A nanobody against a Micrococcaceae RidA family protein

The starting design was a 125-residue nanobody (VHH), modelled against a RidA family protein from Micrococcaceae with all three CDRs and part of its framework lying on a patch of helices and loops. Every structure and outcome here was computed, and none was confirmed by experiment. Residues are numbered sequentially along each chain, not by an antibody scheme.

Target sequence: MYETSLHPYSEIRIAEGGTAYVSGVLPYKEDGSIDRDFETAPQRILDVLGQRLEGQGMSLQDVIKTTVFVTDISWRDAMNEAYLATFTSPMPTRTIVEVRALPQNSPVEIEAIAWKKENS

Starting design: QVQLVESGGGSVQAGGSLRLSCAASGSISSFYRVGWFRQAPGKEREGVAALSIGGGTIYYANSVKGRFTVSLDNAKNTVYLQMNSLKPEDTALYYCAARNLILISDGRHVHHYYWGQGTQVTVSA

Here is the predicted structure of the unmutated complex.
């Protein structure tokens, strides 16, 4: 058996025309554990999203839409604060919903759509 | 130039209660969030409980839900942390914190924290 990055899905796919579809990210700390702190996880998960995009030559500035899953809807205000620290106008569109559970008992997960013009 | 001064820490046996207070020198309603952090020896500082001023949303770490209650007395400019059913793992230095968002030149906001000096809570088995 091997620890491998082989998944039954892609972490990110870029469609013709430059649209990126980003699978849900979790608020991973540097040691790989999940940040569950309401004071730090909202900003951390956005930073993780940014890191995923940077691997494809994109940035958080290219994000058009986010979908946020939380296990406690009271985190909406904390997510708003993190968005203000992360994005500038025009803000990405957003849906946020409360769900029963997330992978690894994470308090939050974000999937995203980003766009950057190709061949610039 | 806001100063935050904690009080109410001390030693207590497991199952006991303590009430922490945090008095602010300036208007506490000028912040967007106020609350409590704690740091145990050898551990990172973590959020314990917080209250968003404008929206009234209250946050608790999962480890303290149902046992701790954060509240605000605007007239006294004071934030409280009622700690019930205390456990040895609650032993830590507890800090009051207040936070604003500050707009910076690139159009984003940054978090700016004002911290108290901390008050020790020790829970014996």
């Amino acid at each position: 058996m091997y620890e491998t990055s082989l998944h039954p899905y892609s972490e990110i796919r870029i469609a013709e025309g430059g649209t990126a579809y980003v699978s849900g990210v979790l608020p991973y700390k540097e040691d790989g554990s999940i940040d569950r702190d309401f004071e730090t996880a909202p900003q951390r998960i956005l930073d993780v999203l940014g890191q995923r995009l940077e691997g494809q030559g994109m940035s958080l500035q290219d994000v058009i839409k986010t979908t946020v899953f939380v296990t406690d809807i009271s985190w909406r205000d904390a997510m708003n604060e993190a968005y203000l620290a992360t994005f500038t106008s025009p803000m990405p569109t957003r849906t946020i919903v409360e769900v029963r559970a997330l992978p690894q008992n994470s308090p939050v997960e974000i999937e995203a759509i980003a766009w950057k013009k190709e061949n610039s | 130039q806001v100063q935050l001064v904690e009080s109410g820490g001390g030693s207590v046996q497991a199952g006991g209660s303590l009430r922490l207070s945090c008095a602010a020198s300036g208007s506490i309603s000028s912040f967007y969030r106020v609350g409590w952090f704690r740091q145990a020896p050898g551990k990172e500082r973590e959020g314990v409980a917080a209250l968003s001023i404008g929206g009234g949303t209250i946050y608790y770490a999962n480890s303290v839900k149902g046992r701790f209650t954060v509240s605000l007395d605007n007239a006294k400019n004071t934030v409280y942390l009622q700690m019930n059913s205390l456990k040895p793992e609650d032993t830590a230095l507890y800090y009051c914190a207040a936070r604003n968002l500050i707009l910076i030149s690139d159009g984003r906001h940054v978090h700016h924290y004002y911290w108290g000096q901390g008050t020790q809570v020790t829970v014996s088995a």

The binder's Arg33 (CDR1) and Arg99 (CDR3) each formed salt bridges with the target's Glu39 and Glu81. From CDR2, Ala50 and Tyr59 lay against the target's Phe38, and Thr57 reached Ser74 and Asp77. CDR3 residues Arg108 and His109 met the target between Leu84 and Thr88, while the framework touched its Asp37 and Glu39. Each variant carried one swap and was compared with the incumbent, the best design up to that point.

The first variant carried Y113K in CDR3, where the tyrosine only grazed the target's Glu39. Predicted affinity fell sharply, and no reliable pose emerged. So faint a contact does not explain the loss. The ring may have supported the binder's own loop, a job for which a flexible, charged lysine is poorly suited.

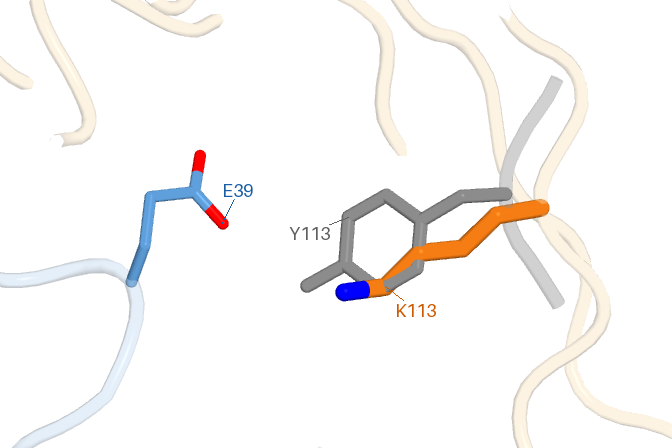
Y113K near the target's Glu39, with the old side chain gray, the new one orange and target residues blue, as in all the close-ups. These views use one predicted model apiece and draw its polar contacts as dashes; the discussion ignores those that don't recur across predictions.

Next door, H112Q replaced a histidine that had no consistent contact with the target. The modelled interface improved, and this variant became the incumbent. Glutamine made no consistent contact either, and the binder's Leu101 stopped resting on the target's Leu84. The contacts leave the gain unexplained, though an indirect effect on the shape of CDR3 is possible.

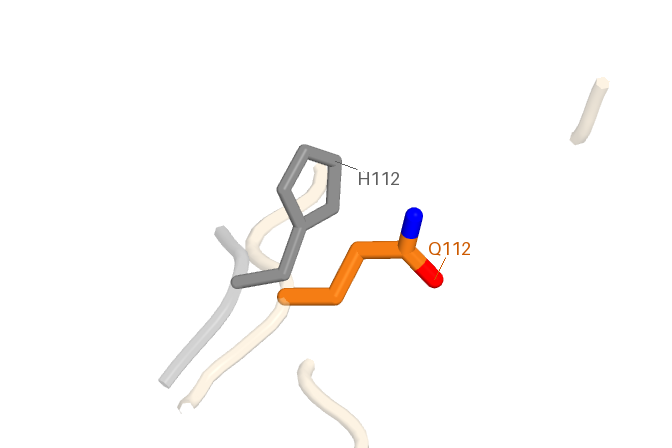
H112Q, with no target residue close enough to be drawn.

R99E reversed the charge of the CDR3 arginine that paired with the target's Glu39 and Glu81. The variant was predicted to bind far worse and was dropped. It could not be placed on the target with confidence, probably because the swap both removed the salt bridges and pointed a carboxylate at an already acidic surface.

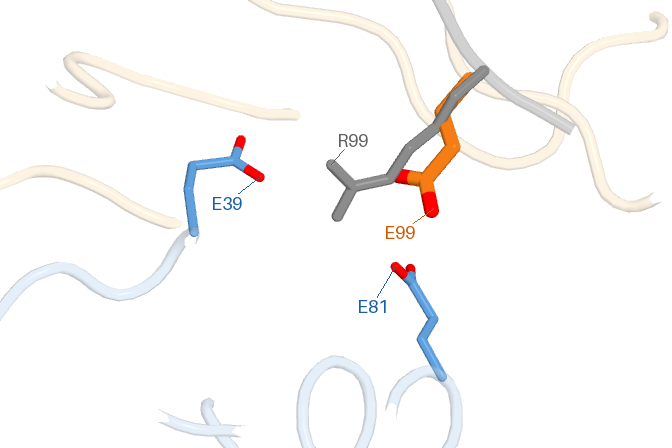
R99E laid onto the earlier design's pose, with the target's Glu39 and Glu81.

R33I changed the CDR1 arginine that bridged the same target glutamates. The modelled interface deteriorated badly. Isoleucine just brushed Glu81, and although the binder's Arg99 now packed against that residue, its Arg108 lost hold of the target's Ala85. A short hydrocarbon side chain apparently could not replace arginine's reach and positive charge.

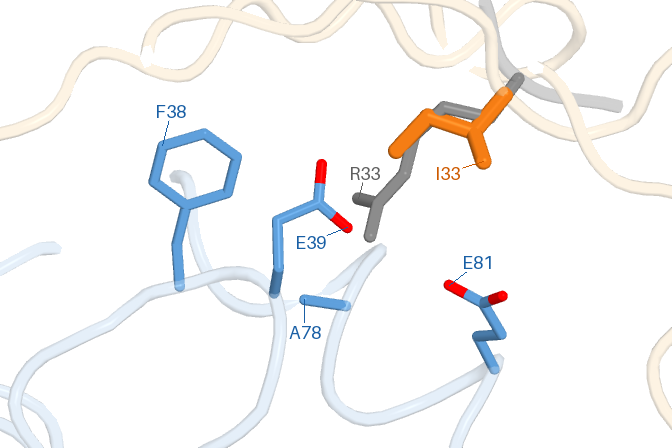
R33I with the target's Phe38, Glu39, Ala78 and Glu81.

R108H altered a CDR3 arginine that hydrogen-bonded to the backbone of the target's Ala85 and lay against Ala85, Thr86 and Thr88. Predicted affinity held about level, so the incumbent stayed. Histidine kept the packing on both threonines and bonded to the backbone of Thr86 instead. This uncharged stretch seemed to accept either side chain as a hydrogen-bonding partner.

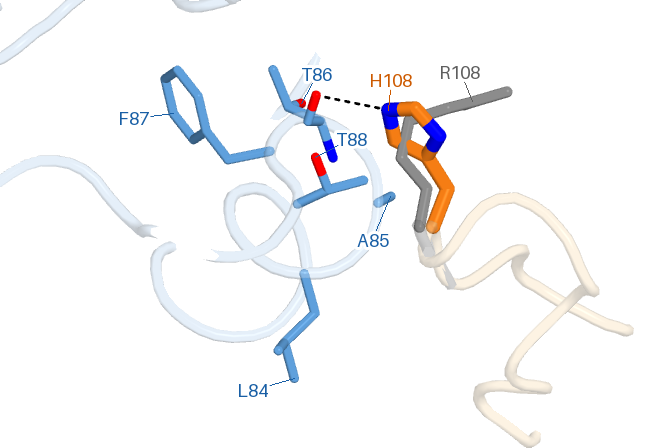
R108H beside the target's Leu84 through Thr88.

In CDR2, Y59K replaced a tyrosine that rested on the target's Phe38 and Ala78 and hydrogen-bonded to the backbone of Ser74 and Ala78. The result was expected to be a much weaker binder, and it had no dependable pose. Lysine lacks a broad, flat ring, and its charge was probably unwelcome against those nonpolar side chains.

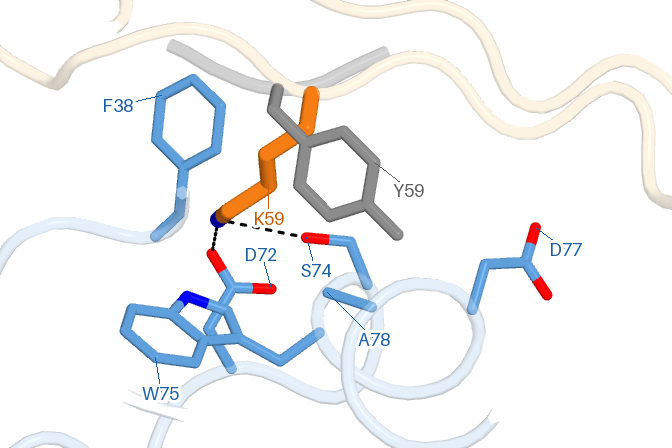
Y59K with the target's Phe38, Asp72, Ser74, Trp75, Asp77 and Ala78.

D106E lengthened an acidic CDR3 side chain that scarcely reached the target's Thr88. The variant was predicted to bind about as well as the incumbent and was not kept. Glutamate remained just as marginal, while the binder's Leu101 and His111 picked up packing on the target's Leu84 and Ala85, respectively. Keeping the same charge at the rim of the interface presumably changed little.

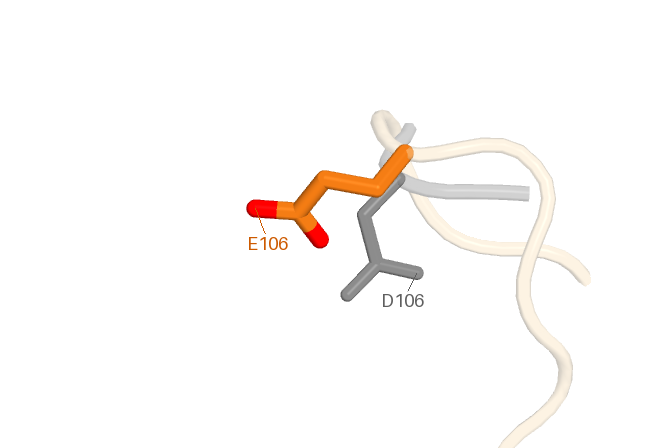
D106E, with no target residue near enough to show.

R33P returned to the CDR1 arginine and its salt bridges with the target's Glu39 and Glu81. Predicted affinity fell steeply, and no trustworthy pose was found. Proline may have strained the backbone, but since isoleucine also fared poorly here, the missing positive side chain was the simplest shared explanation.

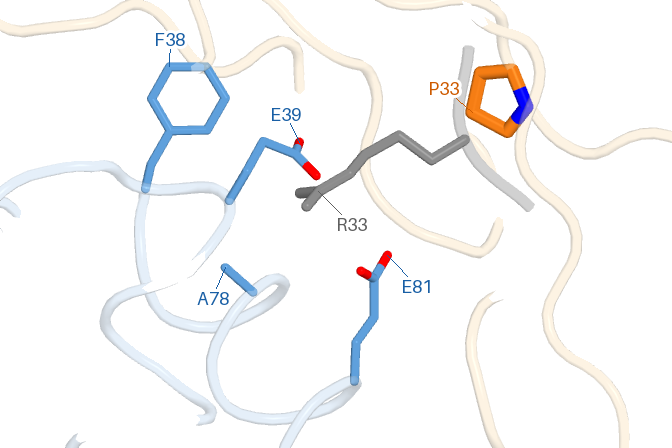
R33P with the target's Phe38, Glu39, Ala78 and Glu81.

G55S added a small side chain to a CDR2 position with no regular target contact. This variant was predicted to bind better and took over as the incumbent, carrying H112Q with it. The serine lightly touched the target's Asp77. A hydroxyl suits a neighbouring carboxylate, and serine may also have steadied the loop, though so light a contact left the cause uncertain.

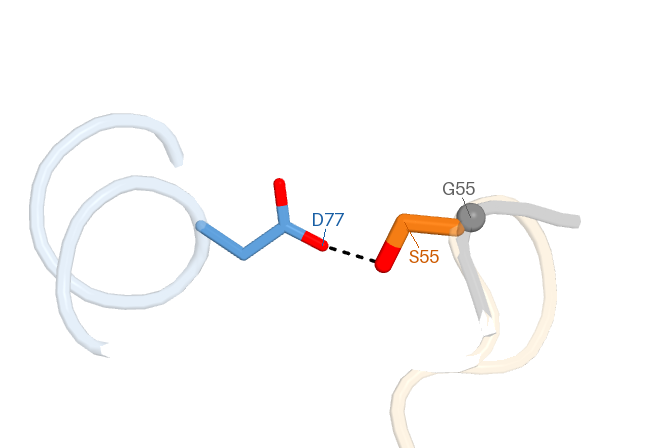
G55S and the target's Asp77.

I58L exchanged a CDR2 isoleucine, in glancing contact with the target's Ser74, for its isomer. The modelled interface was essentially unchanged, and the swap was set aside. Leucine touched Ser74 just as lightly, and the binder's Arg108 no longer packed on the target's Ala85. The branching of a side chain so little involved probably mattered little.

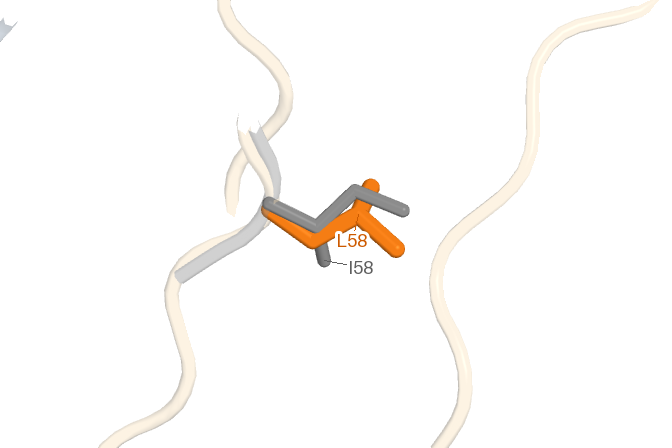
I58L, with no target residue within drawing distance.

H109Y changed a CDR3 histidine that lay against the target's Leu84 and shared a backbone-to-backbone hydrogen bond with it. Predicted affinity barely moved, and the incumbent stood. Tyrosine preserved both interactions, and the binder's Arg33 gained a salt bridge to the target's Asp77. The tolerance made sense, since either ring could cover a leucine and the hydrogen bond used only the main chain.

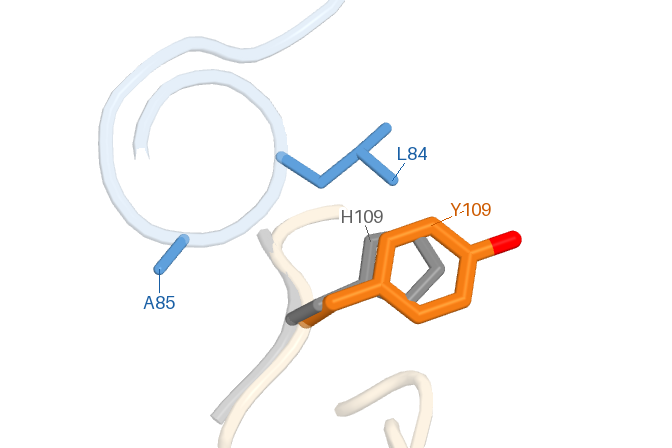
H109Y with the target's Leu84 and Ala85.

S52N enlarged a CDR2 serine that sat at the edge of contact with the target's Asp77. The variant was expected to be neither a stronger nor a weaker binder and was not adopted. Asparagine hydrogen-bonded to the target's Glu81, but the binder's His111 lost its own hydrogen bond and packing there. One partner for Glu81 seemed to have been traded for another.

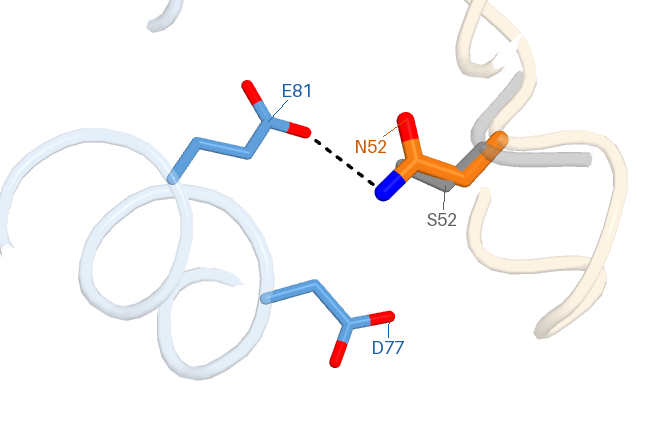
S52N with the target's Asp77 and Glu81.

Y59F removed the hydroxyl from the CDR2 tyrosine, which in the incumbent packed on the target's Phe38, Ser74, Trp75 and Ala78 and bonded to the backbone of Ser74 and Ala78. Predicted affinity rose, making this the new incumbent. Phenylalanine gave up those hydrogen bonds and settled against Phe38, Asp77 and Ala78, while the binder's Arg33 gained a salt bridge to Asp77. That bridge had also appeared with H109Y without benefit, so it was unlikely to be the whole reason. Together with Y59K, the result suggested that this site favored a nonpolar ring and could spare the hydroxyl.

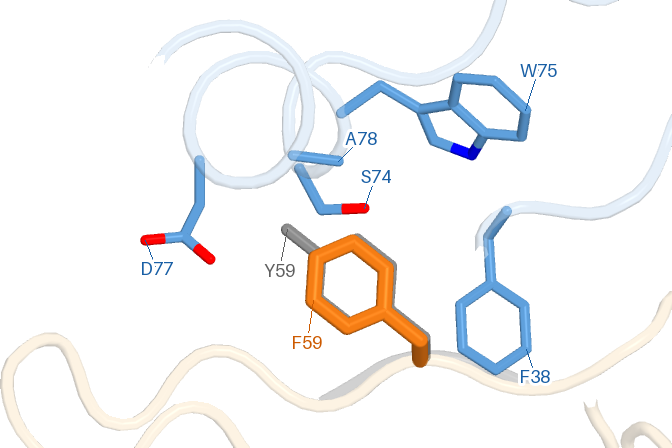
Y59F with the target's Phe38, Ser74, Trp75, Asp77 and Ala78.

H109Y was then tried on this incumbent, whose histidine still had its packing and backbone bond with the target's Leu84. Once again the modelled interface neither improved nor deteriorated appreciably, and histidine was retained. Tyrosine reproduced both contacts, supporting the idea that the two rings were interchangeable here.

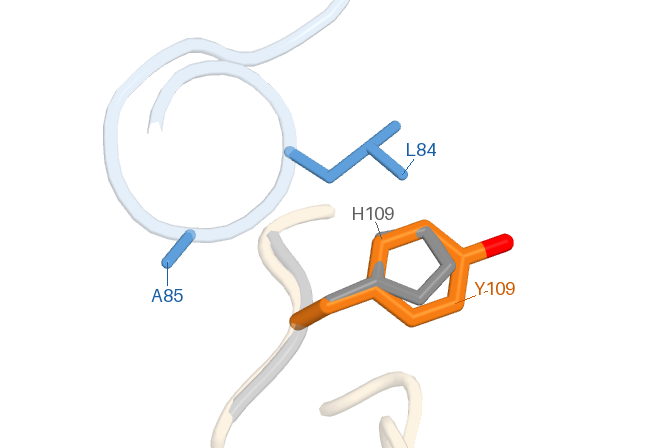
H109Y in the Phe59 background, with the target's Leu84 and Ala85.

G107S put a side chain on a CDR3 glycine that skimmed the target's Phe87 and Thr88. The variant was predicted to bind much worse and was discarded. Serine made only faint contacts with the target's Leu84, Phe87, Thr88 and Ser89. The binder's Tyr113 gained a hydrogen bond to the target's Glu39, but its Glu44 lost a salt bridge to Lys29 and its His111 lost a hydrogen bond to Glu81. These scattered changes suggested a shifted fit, perhaps because the loop needed glycine's small size or backbone freedom.

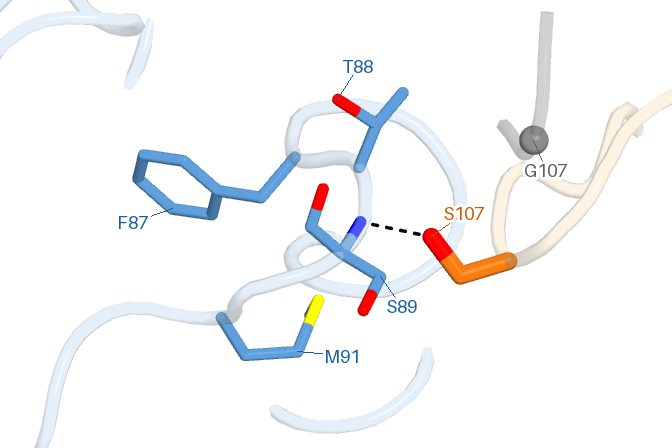
G107S with the target's Phe87, Thr88, Ser89 and Met91.

The best design overall combined H112Q, G55S and Y59F. It had a confidently modelled interface and was predicted to bind far better than the start. In this complex the binder's Ser52 and Ser55 both hydrogen-bonded to the target's Asp77, and the framework's Glu44 and Lys65 formed salt bridges with the target's Lys29 and Asp72, respectively.

Final design: QVQLVESGGGSVQAGGSLRLSCAASGSISSFYRVGWFRQAPGKEREGVAALSIGSGTIFYANSVKGRFTVSLDNAKNTVYLQMNSLKPEDTALYYCAARNLILISDGRHVHQYYWGQGTQVTVSA

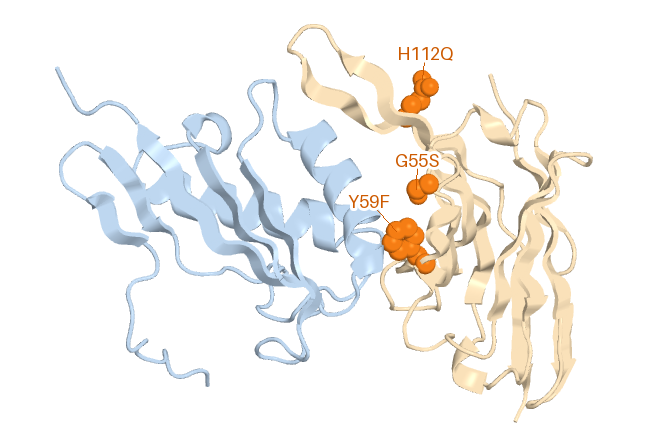
The whole final complex, with the target pale blue, the binder pale orange and side chains that differ from the start as orange spheres.

For this target, the predictions favored arginines at binder positions 33 and 99, facing the acidic patch of Glu39, Asp77 and Glu81. They favored an aromatic ring at 59 against the target's Phe38 and Ala78, with phenylalanine ahead of tyrosine, along with serine at 55 near Asp77 and, for unclear reasons, glutamine at 112. Along the target's Leu84 to Thr88 there was more latitude, with arginine or histidine accepted at binder position 108 and histidine or tyrosine at 109. The swaps to avoid were those that removed or reversed the positive charge at 33 or 99, put lysine at 59, or disturbed Gly107 or Tyr113, two binder residues that appeared to matter far more than their light contacts implied.